# Recognizing a strand-rich surface: a nanobody against elongation factor 1-beta

Exposed β-strands pose a mixed chemical problem: a partner must cover nonpolar side chains while satisfying the charges and hydrogen-bonding groups between them. Here a nanobody meets such a surface on elongation factor 1-beta from Thermoprotei. Every structure and outcome reflects a computational prediction of the interface, not a laboratory measurement.

Target sequence: MVAMGRVVAIVRVLPEDVETPPERIIDAIKRSLPPETYEVLKTRVEPVAFGINAVYVWIAMPEDIEGGTSDLERRLTEAPGVSQIDVVSVSRLIE

Starting nanobody: QLQLVESGGGLVQPGGSLRLSCEASGFISSIDVSGWYRQAPGKQRELVAYIFSNGNANYADSVKGRFTISRDNAKNTVYLQMNSLRPEDTAIYYCAKLVGGGGSELKLYWGKGTPVTVSS

Folding the sequences together gives this model.
């Protein structure tokens, strides 16, 4: 199989409720992303402010996907337990 | 650069009400969590309430049922309605905003504070 070029998007995710465990948010994100298009490579949990823990997610996706990160952002924003997200960076995946 | 200006503080009798406002000017990002802290003389600054951009709000136990945080995104303004005020609510109230976006680190900005005195 010839691999198409991929990029890694790092997305910052804030929960709706500070009592929701980060693992539940991560599971919801994974279930919200079609695996034929998006691959979760890595996650990190980081306290930020107000007692909120942010979840950072590294997501591999096709470099040439129409609209860039727009579809990814929509799916993450709609994932259960997610209040706000933003894209931290997008860079080529070195594989 | 983000600037935050609080207003609405003052002197009030126990049982009274005040409404604090925090108006933001400058850059606002897709992540925007806004809140209020307070600091009484000789005490540590403590979280009072915060609100996500979608309107979901959270409160310290000491103020639940008495205080309400809200936001008007069009005016870049966050409000704290304080009802049933008690002498122990006396403090300087500080607006705070956690903002970020587009590869920048999340940053917490602070207002200069507005004093609230509740005295019998």
């Amino acid at each position: 199989m010839v691999a198409m070029g991929r990029v890694v998007a790092i997305v910052r995710v804030l929960p709706e409720d500070v009592e929701t465990p980060p693992e539940r948010i991560i599971d919801a994100i994974k279930r919200s992303l079609p695996p034929e298009t998006y691959e979760v490579l890595k996650t990190r949990v980081e306290p930020v402010a107000f007692g909120i823990n942010a979840v950072y997610v590294w997501i591999a996706m096709p470099e040439d996907i129409e609209g860039g990160t727009s579809d990814l952002e929509r799916r993450l924003t709609e994932a259960p337990g997610v209040s706000q997200i933003d894209v931290v960076s997008v860079s080529r995946l070195i594989e | 650069q983000l600037q935050l200006v609080e207003s609405g503080g003052g002197l009030v009798q126990p049982g009274g009400s005040l409404r604090l406002s925090c108006e933001a000017s400058g850059f606002i990002s897709s992540i925007d969590v806004s809140g209020w802290y307070r600091q009484a003389p000789g005490k540590q600054r403590e979280l009072v309430a915060y609100i996500f951009s979608n309107g979901n709000a959270n409160y310290a136990d000491s103020v639940k049922g008495r205080f309400t945080i809200s936001r008007d995104n069009a005016k870049n303004t966050v409000y704290l309605q304080m009802n049933s005020l008690r002498p122990e609510d006396t403090a300087i109230y500080y607006c705070a905003k956690l903002v970020g976006g587009g590869g920048s680190e999340l940053k917490l900005y602070w207002g200069k504070g507005t004093p609230v005195t509740v005295s019998s």

Numbering is sequential along each chain, with no antibody scheme, and residues belong to the binder unless marked as the target's. Initially, V33, Y37, L47, Y50, A96, L98 and L108 surround the target's F50, while CDR1 and CDR2 meet target Q84 and CDR3 reaches target R12. Each design is made from, and compared with, the best so far, called the template.

## A to Y at position 96, G to Y at position 103

A96 rests against target F50, and G103, also in CDR3, grazes target V88. Predicted binding is reduced. Y96 retains the contact and Y103 meets target V88 and S89, but L98 loses target F50 and V33 loses target I52, suggesting that added bulk displaces neighbors.

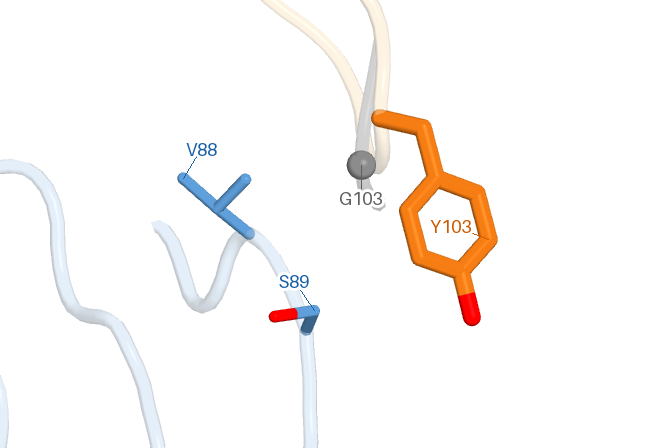
G to Y at position 103 beside target V88 and S89, with the old residue gray, the new orange and the target blue. Each close-up shows one of several predicted models, with close polar atoms joined by dashes; the text follows the consensus of the predictions, so the two can differ.

## G to D at position 35, G to P at position 103

G35 in CDR1 lies just within reach of target F50, as G103 does of target V88. The result is a large predicted loss, with no reliable bound arrangement. A carboxylate buried beside an aromatic ring could be responsible, as could a stiffened CDR3.

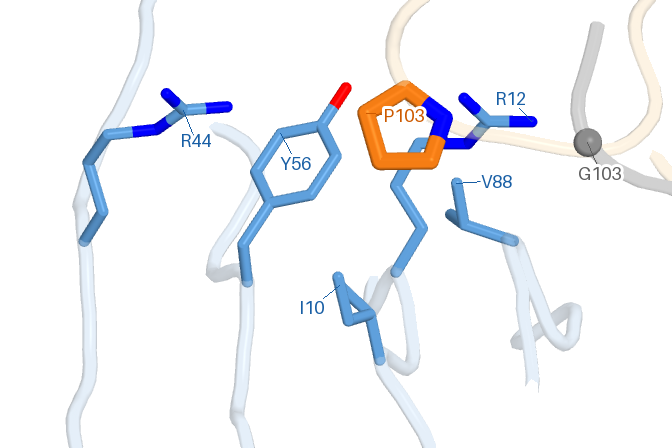
G to P at position 103, overlaid on the template's pose, near target I10, R12, Y56 and V88.

## F to K at position 52, S to D at position 104, L to W at position 108

F52 in CDR2 covers target L14, P15, E16, I52 and S83. S104 makes a backbone hydrogen bond to target R12, and L108 contacts target A49 and F50. Computed binding goes down sharply. No dependable complex emerges, perhaps because lysine suits the nonpolar contacts poorly or tryptophan needs too much room.

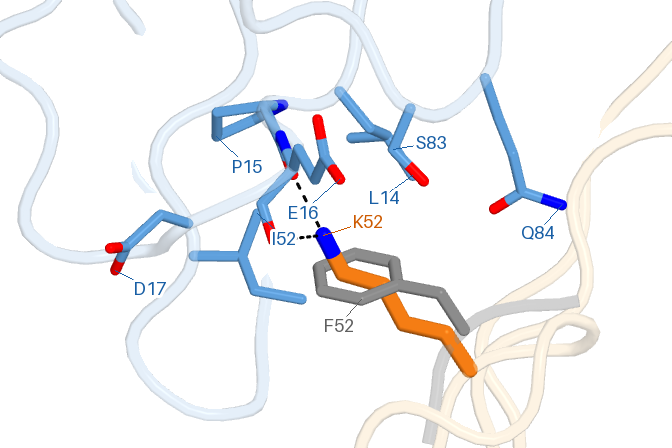
F to K at position 52 among target L14, P15, E16, I52 and S83.

## S to L at positions 53 and 104

S53 in CDR2 hydrogen-bonds to target Q84, while S104 offers only its backbone bond to target R12. Predicted binding is improved, and this design becomes the template. L53 now leans on target Q84. L104 covers target I10, Y56 and V88, with backbone bonds to target R12 and Y56. Elsewhere, I31 gains target Q84 and G103 bonds to target R12. Burying more nonpolar surface plausibly helps, though neither leucine is tested alone.

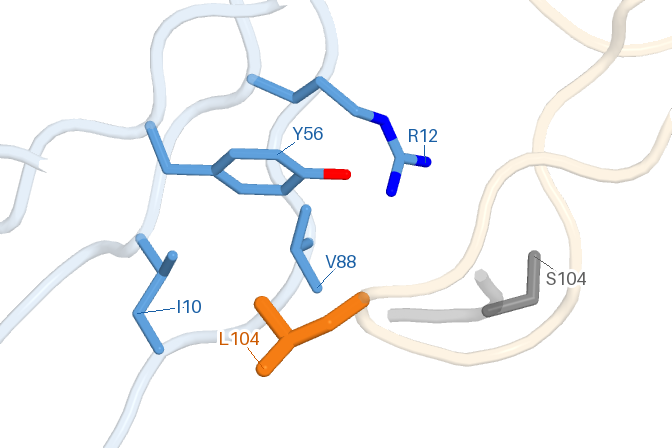
S to L at position 104, with the old binder overlaid on the new pose, near target I10, R12, Y56 and V88.

## S to H at position 30, G to W at position 35

In CDR1, S30 skims target Q84, I85 and D86, and G35 hardly meets target F50. The design is far inferior by the score. H30 stays peripheral. W35 reaches target A49, F50 and I52, but V33, Y50 and A96 all lose target F50, so the indole seems to disrupt an existing pocket.

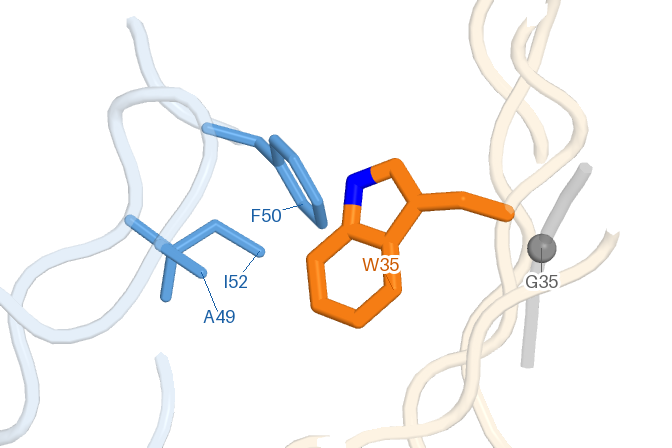
G to W at position 35 beside target A49, F50 and I52.

## L to S at position 104, L to D at position 106

L104 covers target I10, Y56 and V88, and L106 lies against target R12 and V48. Predicted binding is weaker. D106 forms a salt bridge with target R12 but leaves target V48, and S104 holds no steady contact. The ion pair apparently cannot repay the lost packing and backbone bonds.

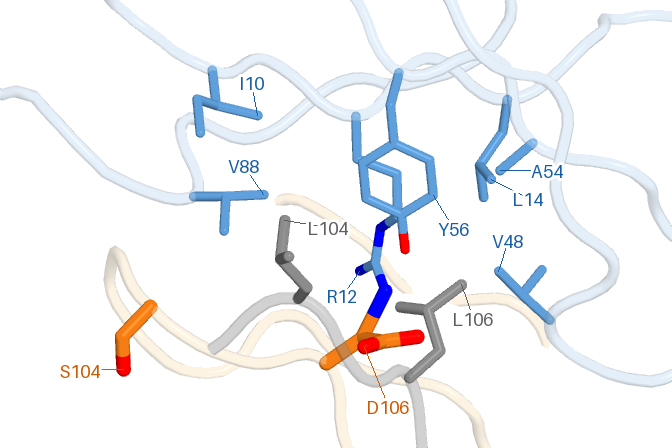
L to S at position 104 and L to D at position 106, near target I10, R12, V48, Y56 and V88.

## V to R at position 33, L to M at position 104

V33 in CDR1 contacts target F50 and I52, while L104 occupies the patch around target Y56. A large predicted loss follows, and the binder cannot be placed with confidence. Methionine is a mild substitution, so arginine's charge in a nonpolar cluster is the likelier cause.

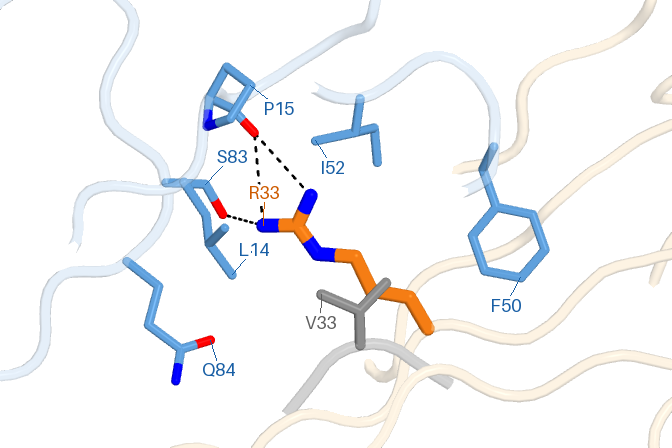
V to R at position 33 near target L14, F50 and I52.

## L to I at position 104, L to F at position 108

L104 touches target I10, Y56 and V88, and L108 borders target A49 and F50. Predicted binding is essentially unchanged, and the template stays. I104 keeps the backbone bonds and all the packing except that on target I10, while F108 keeps both partners. Both positions appear to tolerate these hydrophobic replacements.

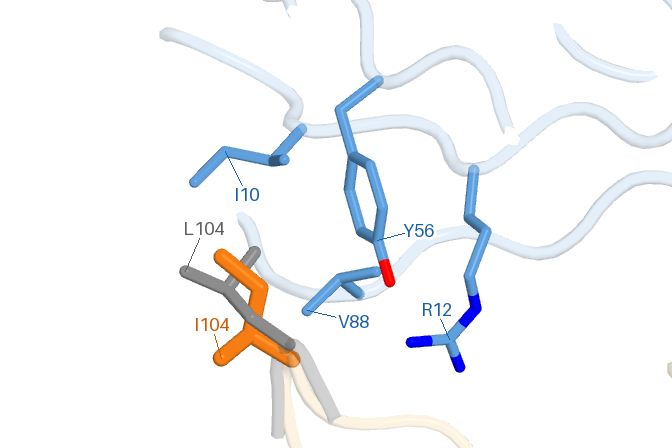
L to I at position 104 beside target I10, R12, Y56 and V88.

## S to G at position 30, D to L at position 32

S30 brushes the target strand from Q84 to D86, and D32 makes a backbone bond to target Q84. Computed binding goes down. L32 preserves that bond and CDR2 gains contacts, but I31 loses target L14, Q84 and I85. Altering both neighbors may unseat this isoleucine.

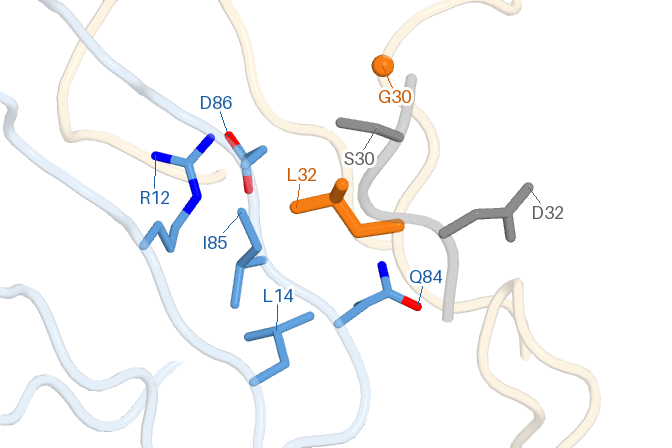
S to G at position 30 and D to L at position 32, near target L14, Q84, I85 and D86.

## N to H at position 58, G to A at position 103

N58 in CDR2 has no steady partner, while G103 makes a backbone bond to target R12. Computed binding stays about level, and neither change is kept. H58 bonds to the backbone of target E16, and N56 also bonds to that residue. However, A103 loses its bond and L53 leaves target Q84, so the effects may cancel.

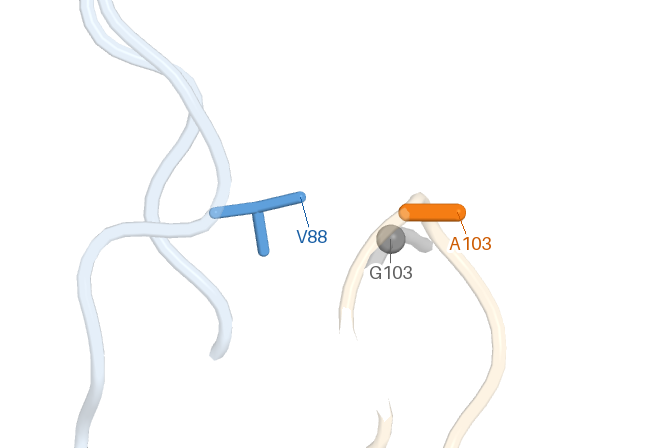
G to A at position 103 beside target V88.

## F to D at position 52, G to S at position 101, E to P at position 105

F52 rests on target E16, I52 and S83, while G101 and E105 in CDR3 only graze target R12. The outcome is a predicted gain, and all three changes enter the template.

D52 hydrogen-bonds to target S83, and N54 to that residue's backbone. S30 bonds to target D86 and I31 reaches target R12, whereas S101 and P105 remain marginal. In exchange, I31 loses target Q84, G103 loses target R12 and L104 loses target I10. Polar pairing may suit the target's serine, and proline may preorganize CDR3, but their contributions cannot be separated.

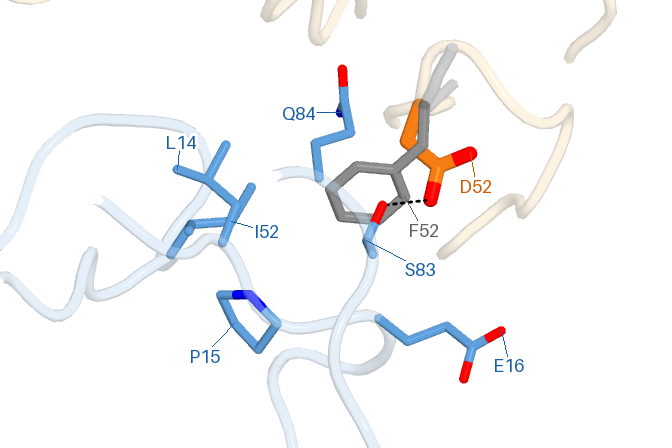
F to D at position 52 among target E16, I52, S83 and Q84.

## D to L at position 32, S to I at position 101

D32 has its backbone bond to target Q84, and S101 lightly touches target R12 and D86. Predicted binding is much weaker. L32 instead settles against target L14, while I31 loses target R12 and L14 and S30 loses target D86. Leucine here again accompanies lost I31 contacts, suggesting that D32 helps shape CDR1.

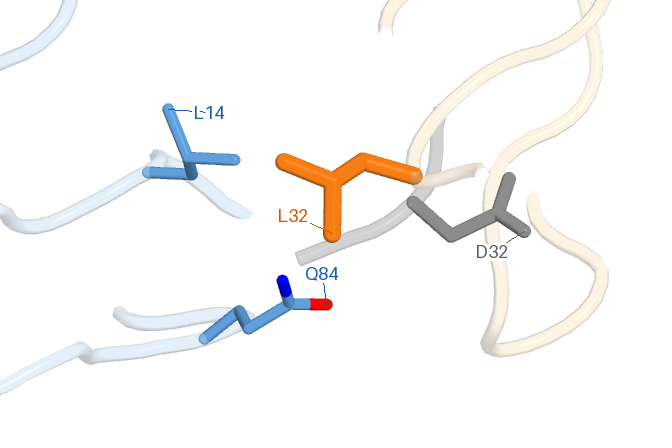
D to L at position 32 beside target L14 and Q84.

## G to L at position 100, L to D at position 106

G100 in CDR3 sits at the fringe of target R12 and D86, and L106 contacts target R12 and V48. Predicted binding is greatly reduced, leaving no trustworthy structure. Aspartate may again sacrifice useful nonpolar contact, although replacing a flexible glycine could also matter.

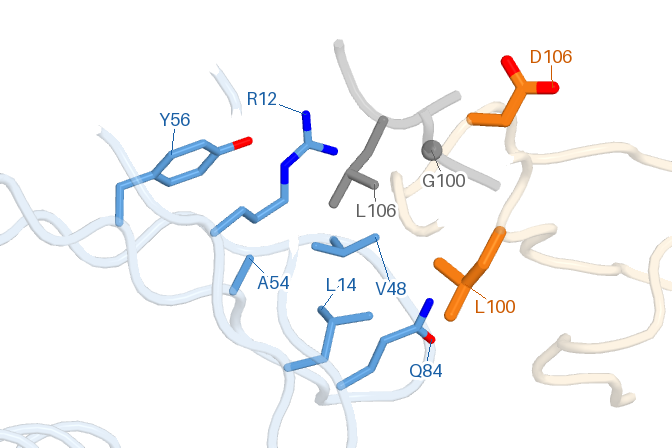
G to L at position 100 and L to D at position 106, near target R12, V48 and Q84.

## G to S at position 103, L to S at position 104

G103 skims target V87 and V88, and in this template L104 retains only a backbone bond to target R12. Predicted binding is about unchanged, so the template stands. S103 remains peripheral and S104 keeps the bond. Leucine is probably dispensable once its side chain no longer packs against the target.

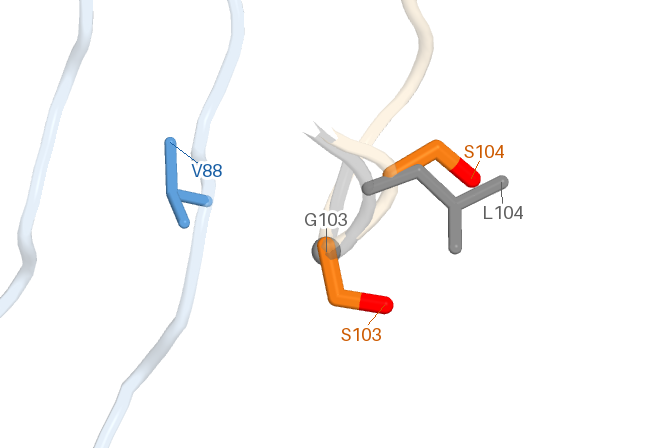
G to S at position 103 and L to S at position 104, beside target V88.

## A to T at position 57, G to S at position 103

A57 in CDR2 has no steady target contact, and G103 scarcely reaches target V87 and V88. This design is superior by the score and becomes the template. Neither new residue engages firmly, yet I31 regains target Q84, N54 adds a bond to target S83, and N56 meets target E16. The effect may be indirect; the contacts do not reveal which change produces it.

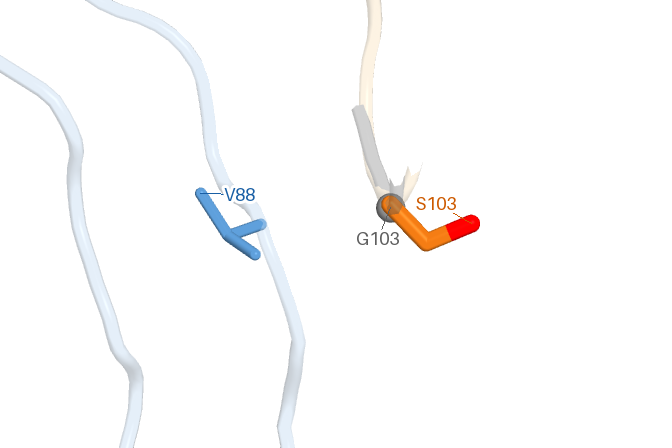
G to S at position 103 beside target V88.

## N to T at position 56, L to Q at position 106

N56 in CDR2 touches target E16 and bonds to target S83, while L106 spans target R12 and V48. Computed binding goes down steeply, with no convincing placement of the binder. Threonine may disturb the CDR2 hydrogen bonds, and glutamine puts a polar group into a largely nonpolar contact.

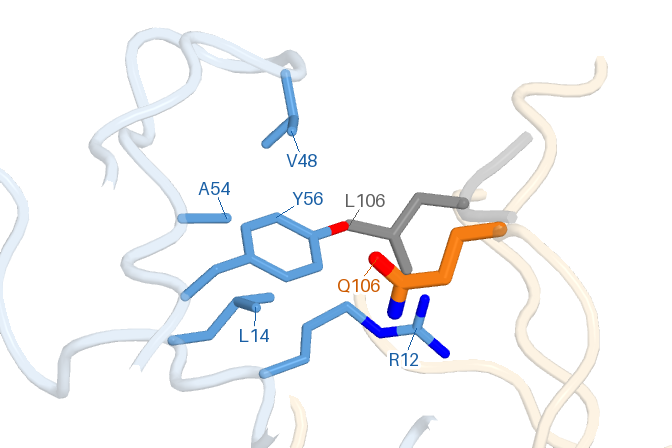
L to Q at position 106, overlaid on the template's pose, near target R12, V48 and Y56.

## D to L at position 52, G to F at position 102

D52 bonds to target S83, and G102 in CDR3 makes backbone bonds to target R12 and D86. The predicted loss is large. L52 meets target E16, F102 covers target V87, V88 and S89, and S101 and S103 gain backbone bonds. Yet both changed positions lose their hydrogen bonds, as does N54, and the new contacts apparently fail to compensate.

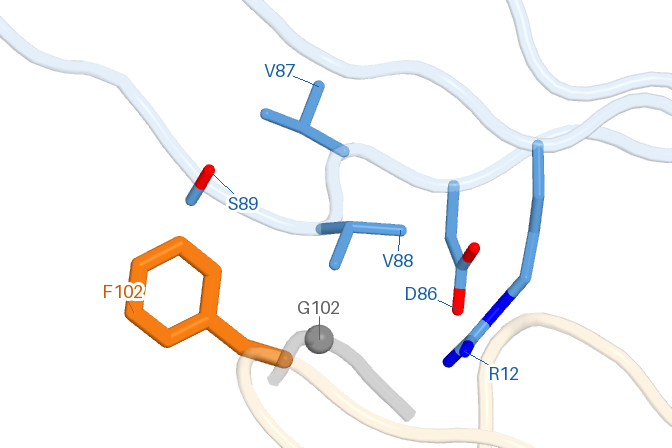
G to F at position 102 near target R12, D86, V87, V88 and S89.

## D to Y at position 52, L to H at position 53

D52 pairs with target S83, while L53 now only brushes target Q84. The design is markedly inferior by the score. H53 stays marginal, but Y52 spreads over target L14, E16, I52, S83 and Q84 and bonds to the backbone of target P15. V33, N54 and N56 each lose a contact, suggesting that the ring fits at its neighbors' expense.

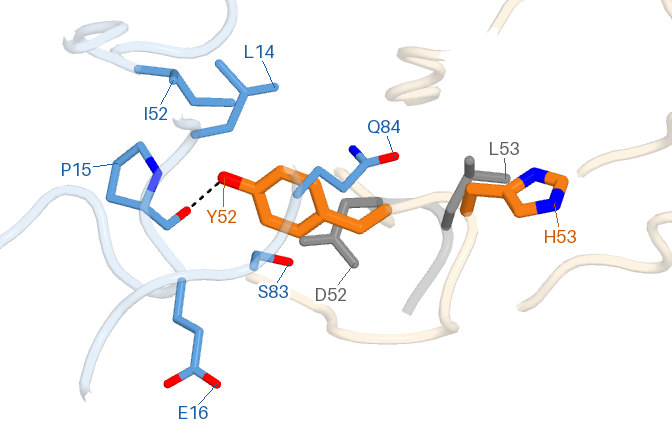
D to Y at position 52 and L to H at position 53, among target L14, P15, E16, I52, S83 and Q84.

## I to L at position 31, D to E at position 52, L to P at position 98

I31 contacts target R12, L14, Q84, I85 and D86. D52 bonds to target S83, and L98 in CDR3 covers target V48, A49 and F50. Predicted binding is far weaker, and the bound geometry is uncertain. Proline may distort CDR3, though altered branching at position 31 or a longer acid at 52 could contribute.

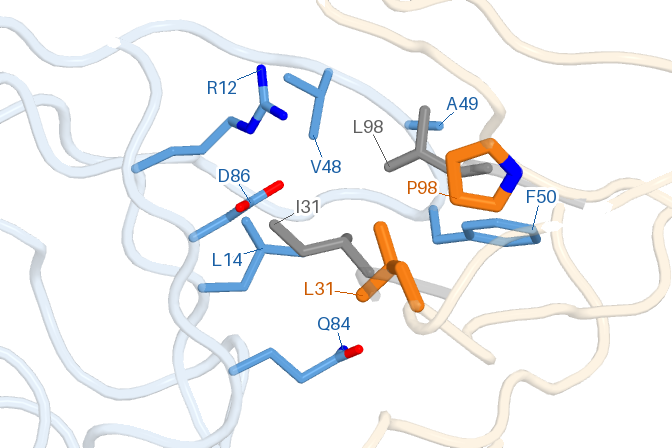
I to L at position 31 and L to P at position 98, overlaid on the template's pose, near target R12, L14, V48, F50 and D86.

## The resulting nanobody

The best design is the template established by A to T at position 57 and G to S at position 103. It also carries D52, L53, S101, L104 and P105. Its predicted binding is far stronger than the starting nanobody's, and its interface is modelled with confidence.

Final sequence: QLQLVESGGGLVQPGGSLRLSCEASGFISSIDVSGWYRQAPGKQRELVAYIDLNGNTNYADSVKGRFTISRDNAKNTVYLQMNSLRPEDTAIYYCAKLVGSGSLPLKLYWGKGTPVTVSS

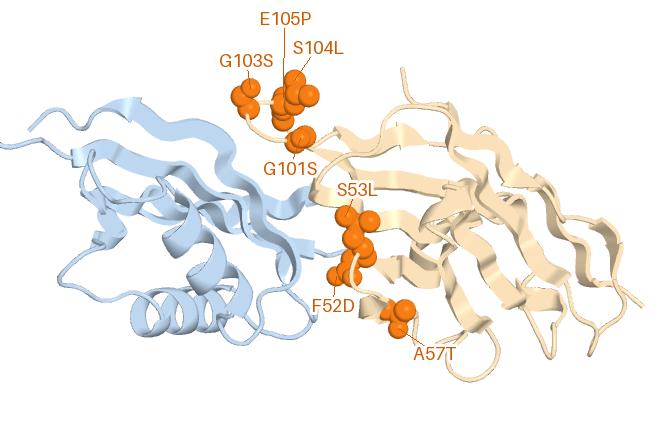
The final complex, with the target pale blue, the binder pale orange and side chains that differ from the start as orange spheres.

## What this target wants from a binder

The predictions favor a nonpolar and aromatic enclosure for target F50, built from V33, Y37, L47, Y50, A96, L98 and L108, with small residues at 35 and 96. They also favor aliphatic side chains at 31, against target L14 and I85, and at 106, against target R12 and V48.

Beside this packing, they favor compact hydrogen-bonding groups: D52, N54 and N56 around target S83, S30 at target D86, and backbone bonds from D32, G102 and position 104. A hydrophobic side chain at 104 seems useful only when it reaches the patch around target Y56.

Designs with charge or bulk at 33, 35 or 96, a polar residue at 106, leucine at 32, or a replacement for D52 are all disfavored, although each of these changes comes with others. Added contact tends to bring no predicted benefit when it costs established packing or hydrogen bonds.